Substitutions in a nanobody designed against an ImmA/IrrE family metallo-endopeptidase

The starting design was a nanobody (VHH) that set all three CDRs against helices and loops of an ImmA/IrrE family metallo-endopeptidase from Nocardiaceae. Every structure here, and every gain, loss or tie, was computed rather than measured.

Target, possibly one domain of the protein: MRAAWTTDGIYLDRALGQAARRCALTHEIVHLERGPVPRNPVLAAAEERIVADIAARRLIPLRSLLDAFMWAKPTNHHDLADELWVDVPTLRIRLSGLDRHEVAELNRAIDRRWPWHID

Starting nanobody: EVQLVESGGGLVQAGESLRLSCAASGSIAIYNSLGWYRQPPGKQREGVAAINSADSIEYAESVKGRFAISKANAKNTVYLQMNSLRPEDTAVYYCKVKLGEMEYWGQGTQVTVSS

This is the structural model for those sequences.
């Protein structure tokens, strides 16, 4: 268990590193903002995906992602996550949640800095 | 971290065709470069064909007019149609996807073209 709401507030797992604590806290704050999770398991799973996407977008604005690729030039997901000060699961959620406009903007920025070619 | 699995390699005679497939474990739509590379026996790996996120395509000079790269985002798959094969096309063929400096490679599939 990474985080939980209780009557006394939000509790975080003491074993979490700083980035994971930041991500877990943001995730629970988004739950608080959206209200109770539905009891139906299918609707609850859908709500969890929505919460995770909102939290990931808050933690990783598109500009931060663009800057990381342009200046830090990460070579793997862990380096990118470290640059953005998030855990890898949050980064994966952010990348999988990119909309068409965001993908186009990201790819144009990468292409201008590193024009593609076969080698 | 996407996993890539190539298939479709084999032994063929010169002039014949093969179609390689590269199945990805996740979405390929986010990658700014999808491509095929090959390593001939005793030589270093070389680029063969690439397609970018805007569907621009580049081919190595040695394969232009004979090979065609394509992708199916809905199937998370990249293809290489290889026509008019020659013995010098003999190599292990690798699929690669790239997002910035983040690269992911497949395991490779052997293509052998006999005279």
């Amino acid at each position: 268990m990474r985080a939980a709401w209780t009557t006394d507030g939000i509790y975080l797992d003491r074993a979490l590193g700083q980035a994971a604590r930041r991500c877990a806290l943001t995730h629970e704050i988004v739950h608080l903002e959206r209200g109770p999770v539905p009891r139906n398991p299918v609707l609850a799973a859908a709500e969890e995906r929505i919460v995770a996407d909102i939290a990931a977008r808050r933690l990783i604005p598109l500009r931060s992602l663009l800057d990381a690729f342009m200046w830090a030039k990460p070579t793997n997901h862990h380096d990118l996550a470290d640059e953005l000060w998030v855990d890898v699961p949050t980064l994966r959620i952010r990348l999988s949640g990119l909309d068409r406009h965001e993908v186009a903007e990201l790819n144009r920025a990468i292409d201008r800095r590193w024009p593609w070619h076969i080698d | 971290e996407v996993q890539l699995v190539e298939s479709g390699g084999g032994l063929v005679q010169a002039g014949e065709s093969l179609r390689l497939s590269c199945a990805a474990s996740g979405s390929i739509a986010i990658y700014n470069s999808l491509g095929w590379y090959r390593q001939p026996p005793g030589k270093q790996r070389e680029g063969v064909a690439a397609i970018n996120s805007a569907d621009s395509i580049e081919y190595a000079e040695s394969v232009k007019g004979r090979f065609a790269i394509s992708k199916a985002n809905a199937k998370n798959t990249v293809y290489l149609q290889m026509n008019s094969l020659r013995p010098e096309d003999t190599a292990v063929y690798y699929c690669k996807v790239k997002l910035g400096e983040m690269e992911y490679w497949g395991q490779g599939t052997q293509v052998t073209v006999s005279s």

Numbering runs sequentially along each chain, without an antibody scheme. In CDR1, Asn32 rested on the target's helical Ile110. In CDR2, Ser53 hydrogen-bonded to target Asn107, while Ala50, Asn52, Ser56 and Glu58 gathered around the target's tail at Trp116, His117 and Ile118. In CDR3, Leu99 touched target Phe69 and Ile110, and Met102 lay among target Phe69, Pro74 through His77, and Leu80. Binder Glu101 and Tyr104 hydrogen-bonded to target Trp114 and His77, respectively. This design was the first baseline.

Round 1. I30E+N52Y greatly reduced predicted binding. Binder Ile30 had grazed target Leu95, Leu98 and Asn107, and Asn52 had leaned on target Trp116. The variant could not be placed reliably. A charge near leucines or a bulky ring beside the tryptophan might have been responsible, but the two effects could not be separated.

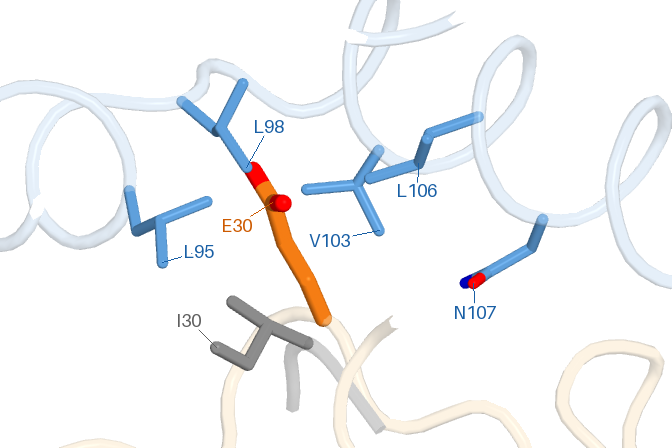
I30E overlaid on the earlier pose, with the old side chain gray, the new one orange, and target residues including Leu95, Leu98 and Asn107 blue. Only one of the repeated predictions is pictured each time, with dashes for its possible hydrogen bonds; the discussion ignores those that don't recur across predictions.

Round 2. N32E+Y104N ranked worse than the baseline. It replaced the binder residues that met target Ile110 and His77, altering two separate patches at once. No dependable pose emerged to show which mattered more.

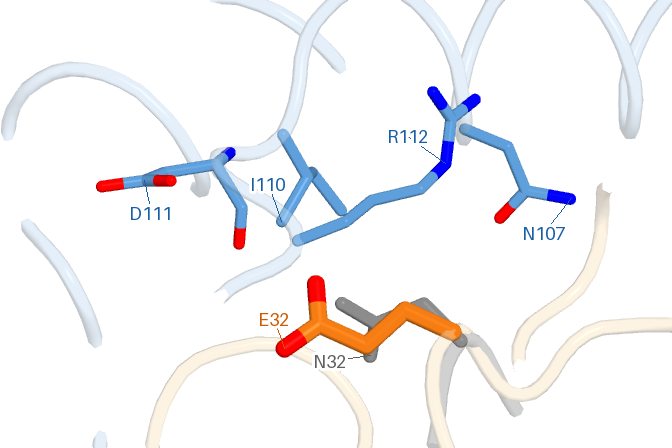
N32E beside target Asn107, Ile110, Asp111 and Arg112.

Round 3. E101W left predicted binding essentially unchanged. The glutamate's hydrogen bond to target Trp114 gave way to packing against target Lys73, Thr75 and Trp114. Hydrogen bonds appeared along the target's tail, while binder Met102 lost touch with target Pro74. The added contacts brought no net benefit, and the substitution was not kept.

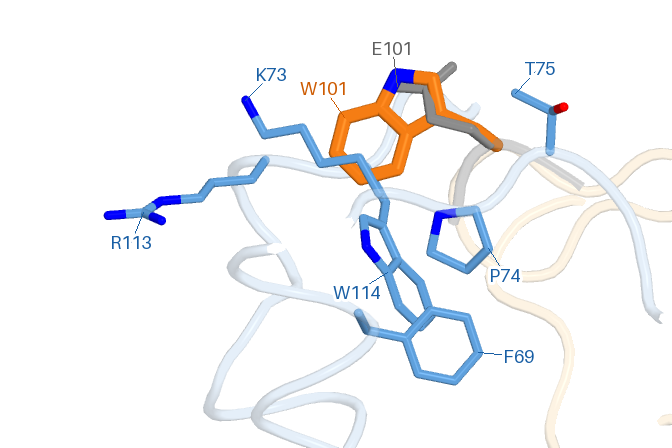
E101W with target Lys73, Pro74, Thr75 and Trp114.

Round 4. With A50G, the design ranked about the same, so the alanine stayed. Its methyl group had rested against target Trp116 and Ile118, which glycine hardly reached. That small hydrophobic contact apparently contributed little.

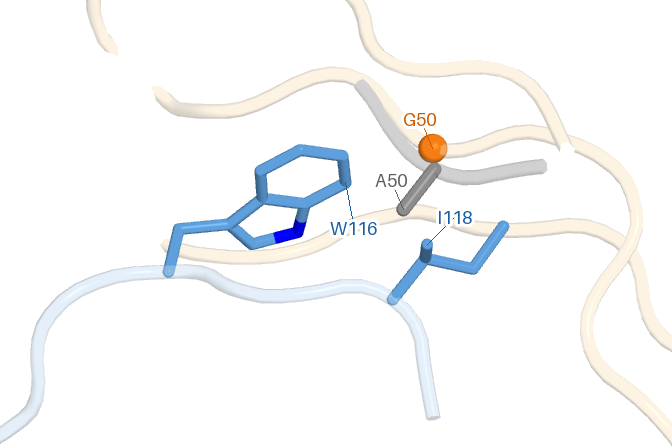
A50G next to target Trp116 and Ile118.

Round 5. N32P+S56N was expected to give a weaker binder. Pro32 kept the contact with target Ile110 and added target Asn107, and Asn56 met target Trp116 as the serine had. These contacts did not explain the decline, though proline's rigid backbone and lack of a hydrogen-bond donor were possible costs.

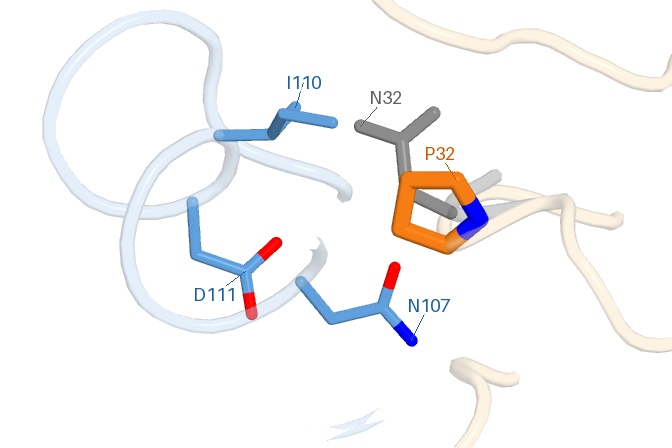
N32P near target Asn107, Ile110 and Asp111.

Round 6. Y31F+S56I made no appreciable difference to predicted binding and was set aside. Either ring at binder position 31 only brushed target Asn107, and Ile56 touched target Trp116 less than serine did. Neither lost hydroxyl seemed important, unless the two effects cancelled.

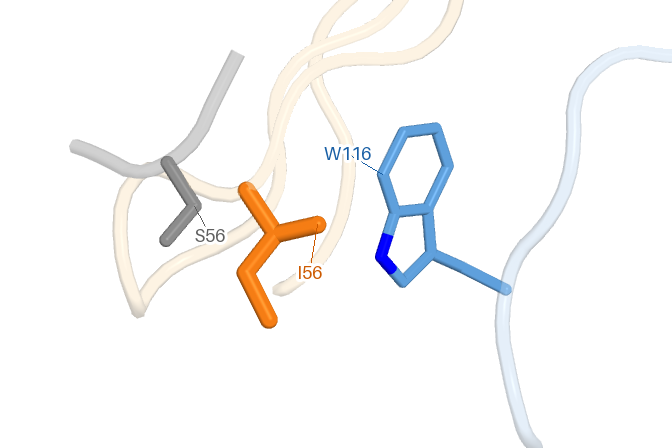
S56I alongside target Trp116.

Round 7. N32D ranked far worse. Binder Asn32 had sat against target Ile110, and the variant had no trustworthy pose. Aspartate is nearly the same shape as asparagine, but it carries a negative charge and lacks the amide's donor group. With target Asp111 close by, repulsion or the missing donor was a plausible cause.

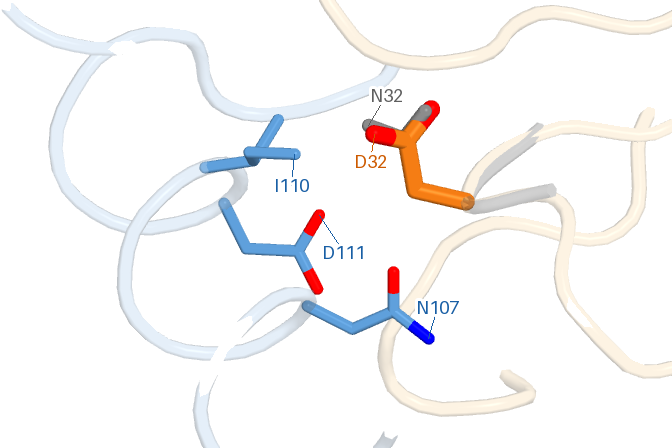
N32D overlaid on the earlier pose, with target Asn107, Ile110 and Asp111.

Round 8. Predicted binding was sharply reduced by N32E+E103H. Binder Glu103 had only skimmed target Thr75, whereas Asn32 lay on target Ile110. The new arrangement was too uncertain to read. The result fitted an intolerance of acids at position 32, although His103 may have contributed.

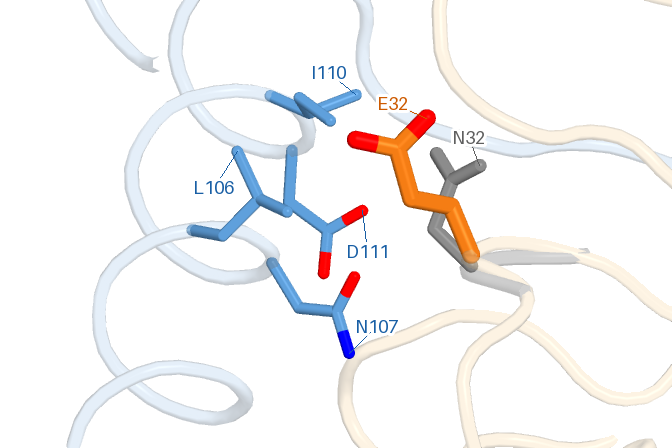
N32E overlaid on the earlier pose, with target Leu106, Asn107, Ile110 and Asp111.

Round 9. E101A improved predicted binding and became the baseline. Alanine gave up the hydrogen bond to target Trp114 and nestled against that residue and target Thr75. Binder Ser33, Tyr37 and Glu58 gained hydrogen bonds to the target's Trp116 backbone, Asp119 and His117, respectively. A small, uncharged side chain may have let the nanobody settle more comfortably. The Ser33 and Glu58 bonds had also appeared with tryptophan, so they were unlikely to be the whole explanation.

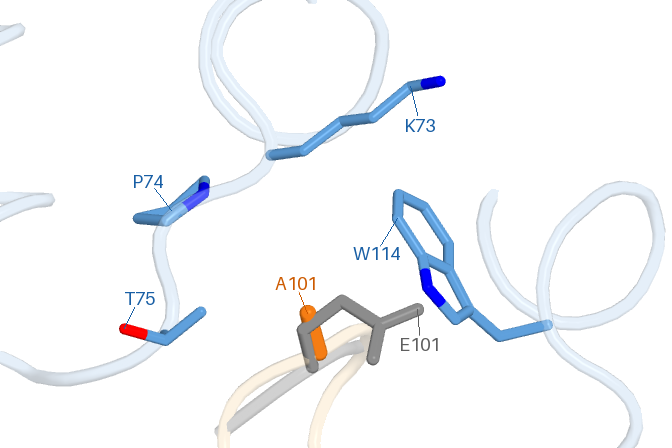
E101A among target Lys73, Pro74, Thr75 and Trp114.

Round 10. S56I+A101M ranked worse than this new baseline. Met101 added target Lys73 to alanine's contacts, while Ile56 drew back from target Trp116. Target Asp119 lost its hydrogen bond with binder Tyr37 and its salt bridge with binder Lys96. Since S56I had been tolerated in round 6, the longer methionine was the likelier cause, though it was not tested alone.

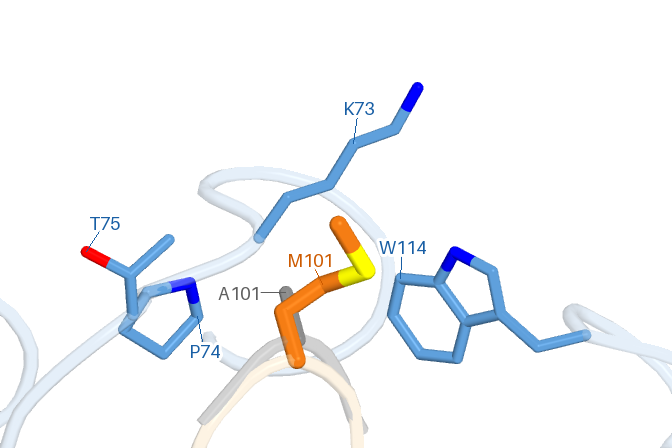
A101M with target Lys73, Pro74, Thr75 and Trp114.

Round 11. Predicted binding was about unchanged after Y104N, which was not retained. Tyr104 had packed against and hydrogen-bonded to target His77, whereas asparagine found no lasting partner. Binder Glu1 gained a salt bridge to target Arg92, perhaps compensating. The tyrosine thus looked dispensable, pointing to N32E as the probable liability in round 2.

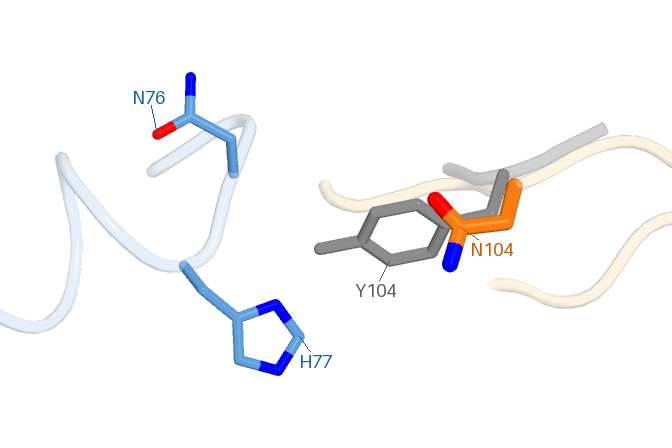
Y104N near target Asn76 and His77.

Round 12. L99S+A101V reduced predicted binding. Leu99 had covered target Phe69, which serine scarcely reached, and Val101 kept target Trp114 but exchanged target Thr75 for Lys73. Binder Met102 also lost target Leu80, and Tyr104 lost contacts with target His77. Thinner hydrophobic cover on Phe69 was a reasonable explanation, as was extra bulk at position 101.

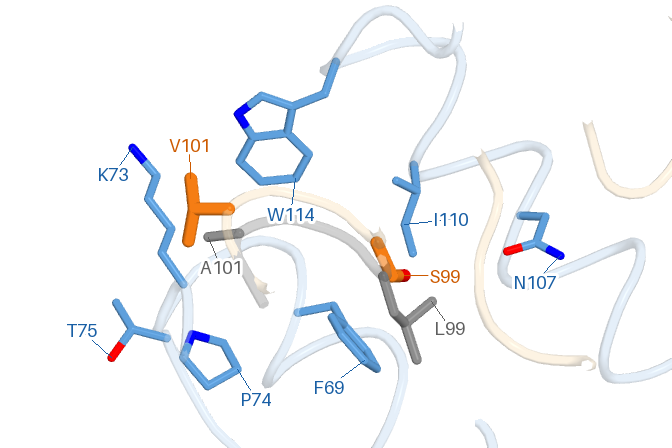
L99S and A101V with target Phe69, Lys73, Thr75, Ile110 and Trp114.

Round 13. S33R+M102L was expected to make the nanobody a weaker binder. Arg33 traded serine's hydrogen bond to the target Trp116 backbone for one to the His117 backbone. It also formed a salt bridge with target Asp119, but binder Lys96 lost its own, and Glu58 lost its bond to target His117. Leu102 missed target Pro74 and Leu80, which the longer, flexible methionine had reached. The arginine may merely have displaced existing partners while the leucine filled its site less well.

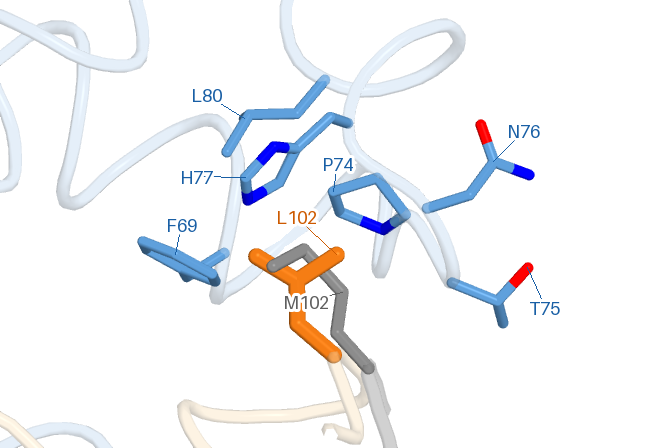
M102L among target Phe69, Pro74, Thr75, Asn76, His77 and Leu80.

Round 14. N32I ranked much worse. In this baseline, Asn32 hydrogen-bonded to target Asp111 and the target Trp114 backbone, besides touching Ile110. Isoleucine preserved only the packing. As no charge was introduced, this suggested that the amide's hydrogen bonds mattered in their own right.

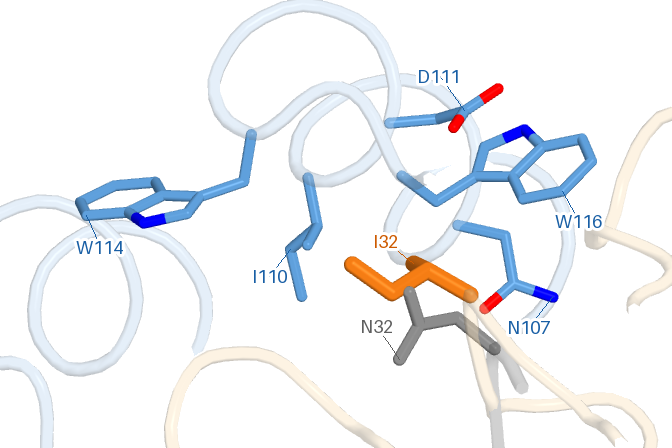
N32I beside target Asn107, Ile110, Asp111 and Trp114.

Round 15. N52K ranked better and joined E101A in the baseline. Lysine still lay against target Trp116 and now hydrogen-bonded to its backbone, as binder Ser33 ceased to do. The backbones of binder Tyr31 and Ser53 gained bonds to target Asn107 and Asp111, respectively, although Tyr37 lost its bond to target Asp119 and Asn32 shifted its packing from target Ile110 to Asn107. Lysine probably suited this spot by offering a hydrocarbon stem to the ring and a positive donor to an acidic neighbourhood.

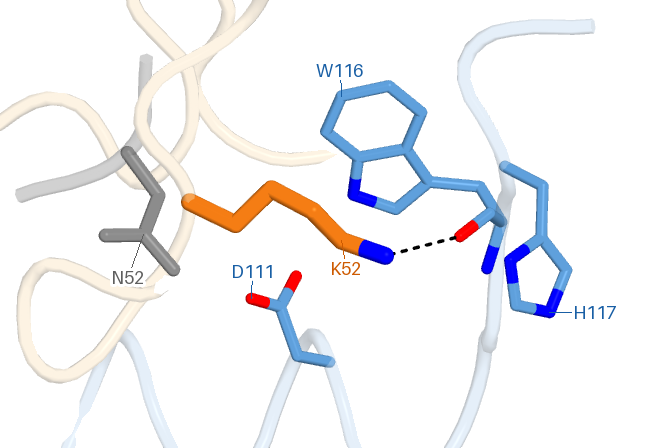
N52K with target Asp111, Trp116 and His117.

Round 16. K52Y+E58L was expected to yield a far weaker binder. Tyr52 touched target Trp116 without lysine's backbone bond, and Leu58 lost all of glutamate's packing and hydrogen bonding with target His117 and Ile118. The recently gained bonds to target Asn107 and Asp111 also vanished. Losing these polar anchors probably drove the decline, but the share of each substitution was unknown.

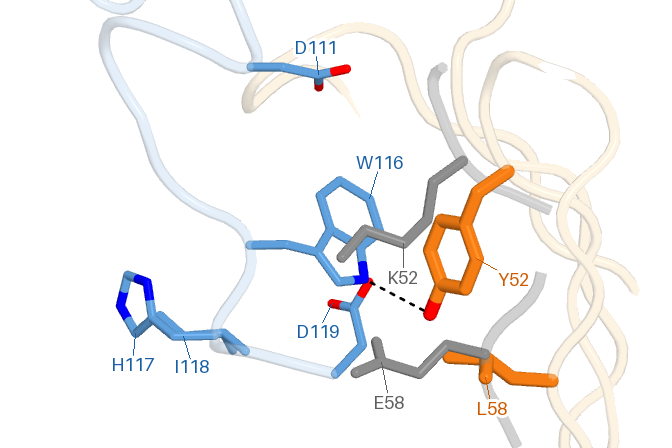
K52Y and E58L near target Asp111, Trp116, His117, Ile118 and Asp119.

Round 17. With A29R+Y104D, predicted binding improved, and both were carried forward. Ala29 had made only glancing contact with target Val103 and Asn107, whereas the long arginine reached the backbone of target Leu98 with a hydrogen bond. Asp104 gave up tyrosine's hold on target His77, which bonded to the backbone of binder Glu1. The arginine's new bond was an appealing explanation, but neither substitution was tested alone.

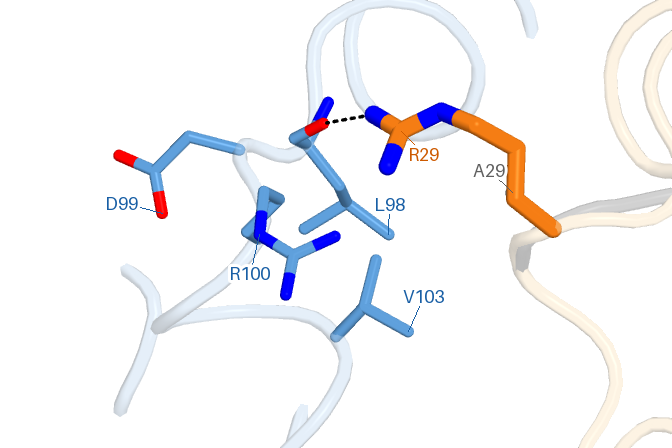
A29R beside target Leu98, Asp99, Arg100 and Val103.

Round 18. N32V+E58L reduced predicted binding severely. Val32 stayed against target Asn107 and Ile110 but could not hydrogen-bond to Asp111. Leu58 touched target Trp116 in place of bonding to His117 and Ile118, and binder Ser53 lost its backbone bond to target Asp111. As in rounds 14 and 16, hydrophobic contact seemed a poor replacement for these polar interactions.

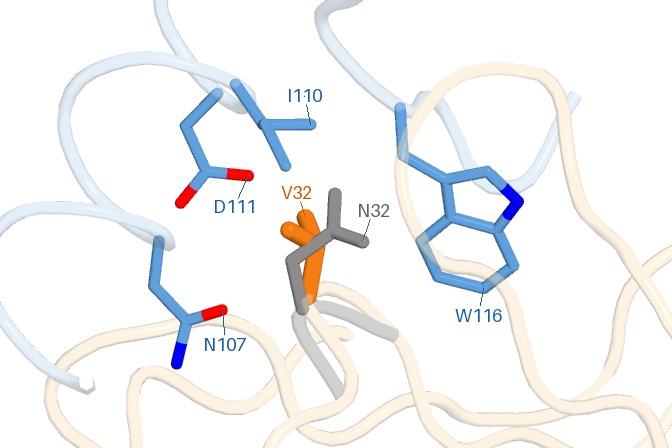
N32V with target Asn107, Ile110, Asp111 and Trp116.

The best design overall came from round 17 and carried A29R+N52K+E101A+Y104D. It ranked far better than the start, and its interface was predicted with confidence.

Final nanobody: EVQLVESGGGLVQAGESLRLSCAASGSIRIYNSLGWYRQPPGKQREGVAAIKSADSIEYAESVKGRFAISKANAKNTVYLQMNSLRPEDTAVYYCKVKLGAMEDWGQGTQVTVSS

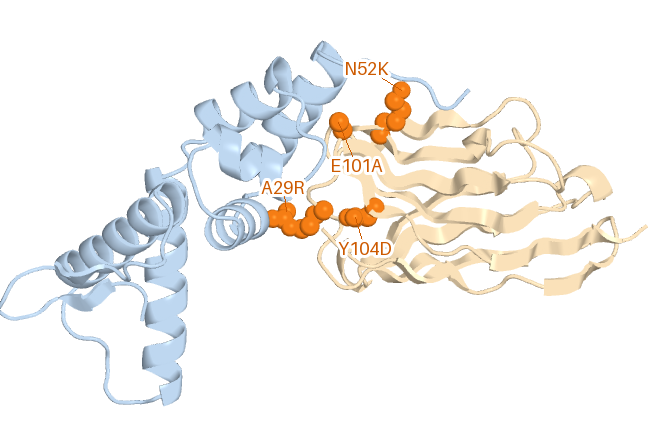
The final complex, with the target pale blue, the binder pale orange, and side chains that differ from the start as orange spheres.

Against this target, the predictions favored a polar grip on the helix bearing Asn107 and Asp111 and on the tail from Trp116 to Ile118. The clearest preference was for the neutral amide of binder Asn32, which shared target Asp111 with Ser53. Along the tail, they favored lysine at binder position 52 and, on evidence from paired substitutions, glutamate at 58. Around target Phe69 and Thr75, they favored a small alanine at binder position 101 and, less certainly, hydrophobic Leu99 and Met102. Arginine at 29 was favored together with aspartate at 104, while binder positions 31, 50, 56 and 104 tolerated some change.

The predictions argued most strongly against acidic or hydrophobic replacements for binder Asn32. Tyrosine at 52 and leucine at 58 also looked best avoided, though each appeared only in pairs, and larger side chains at 101 showed no predicted advantage even when they touched more of the target.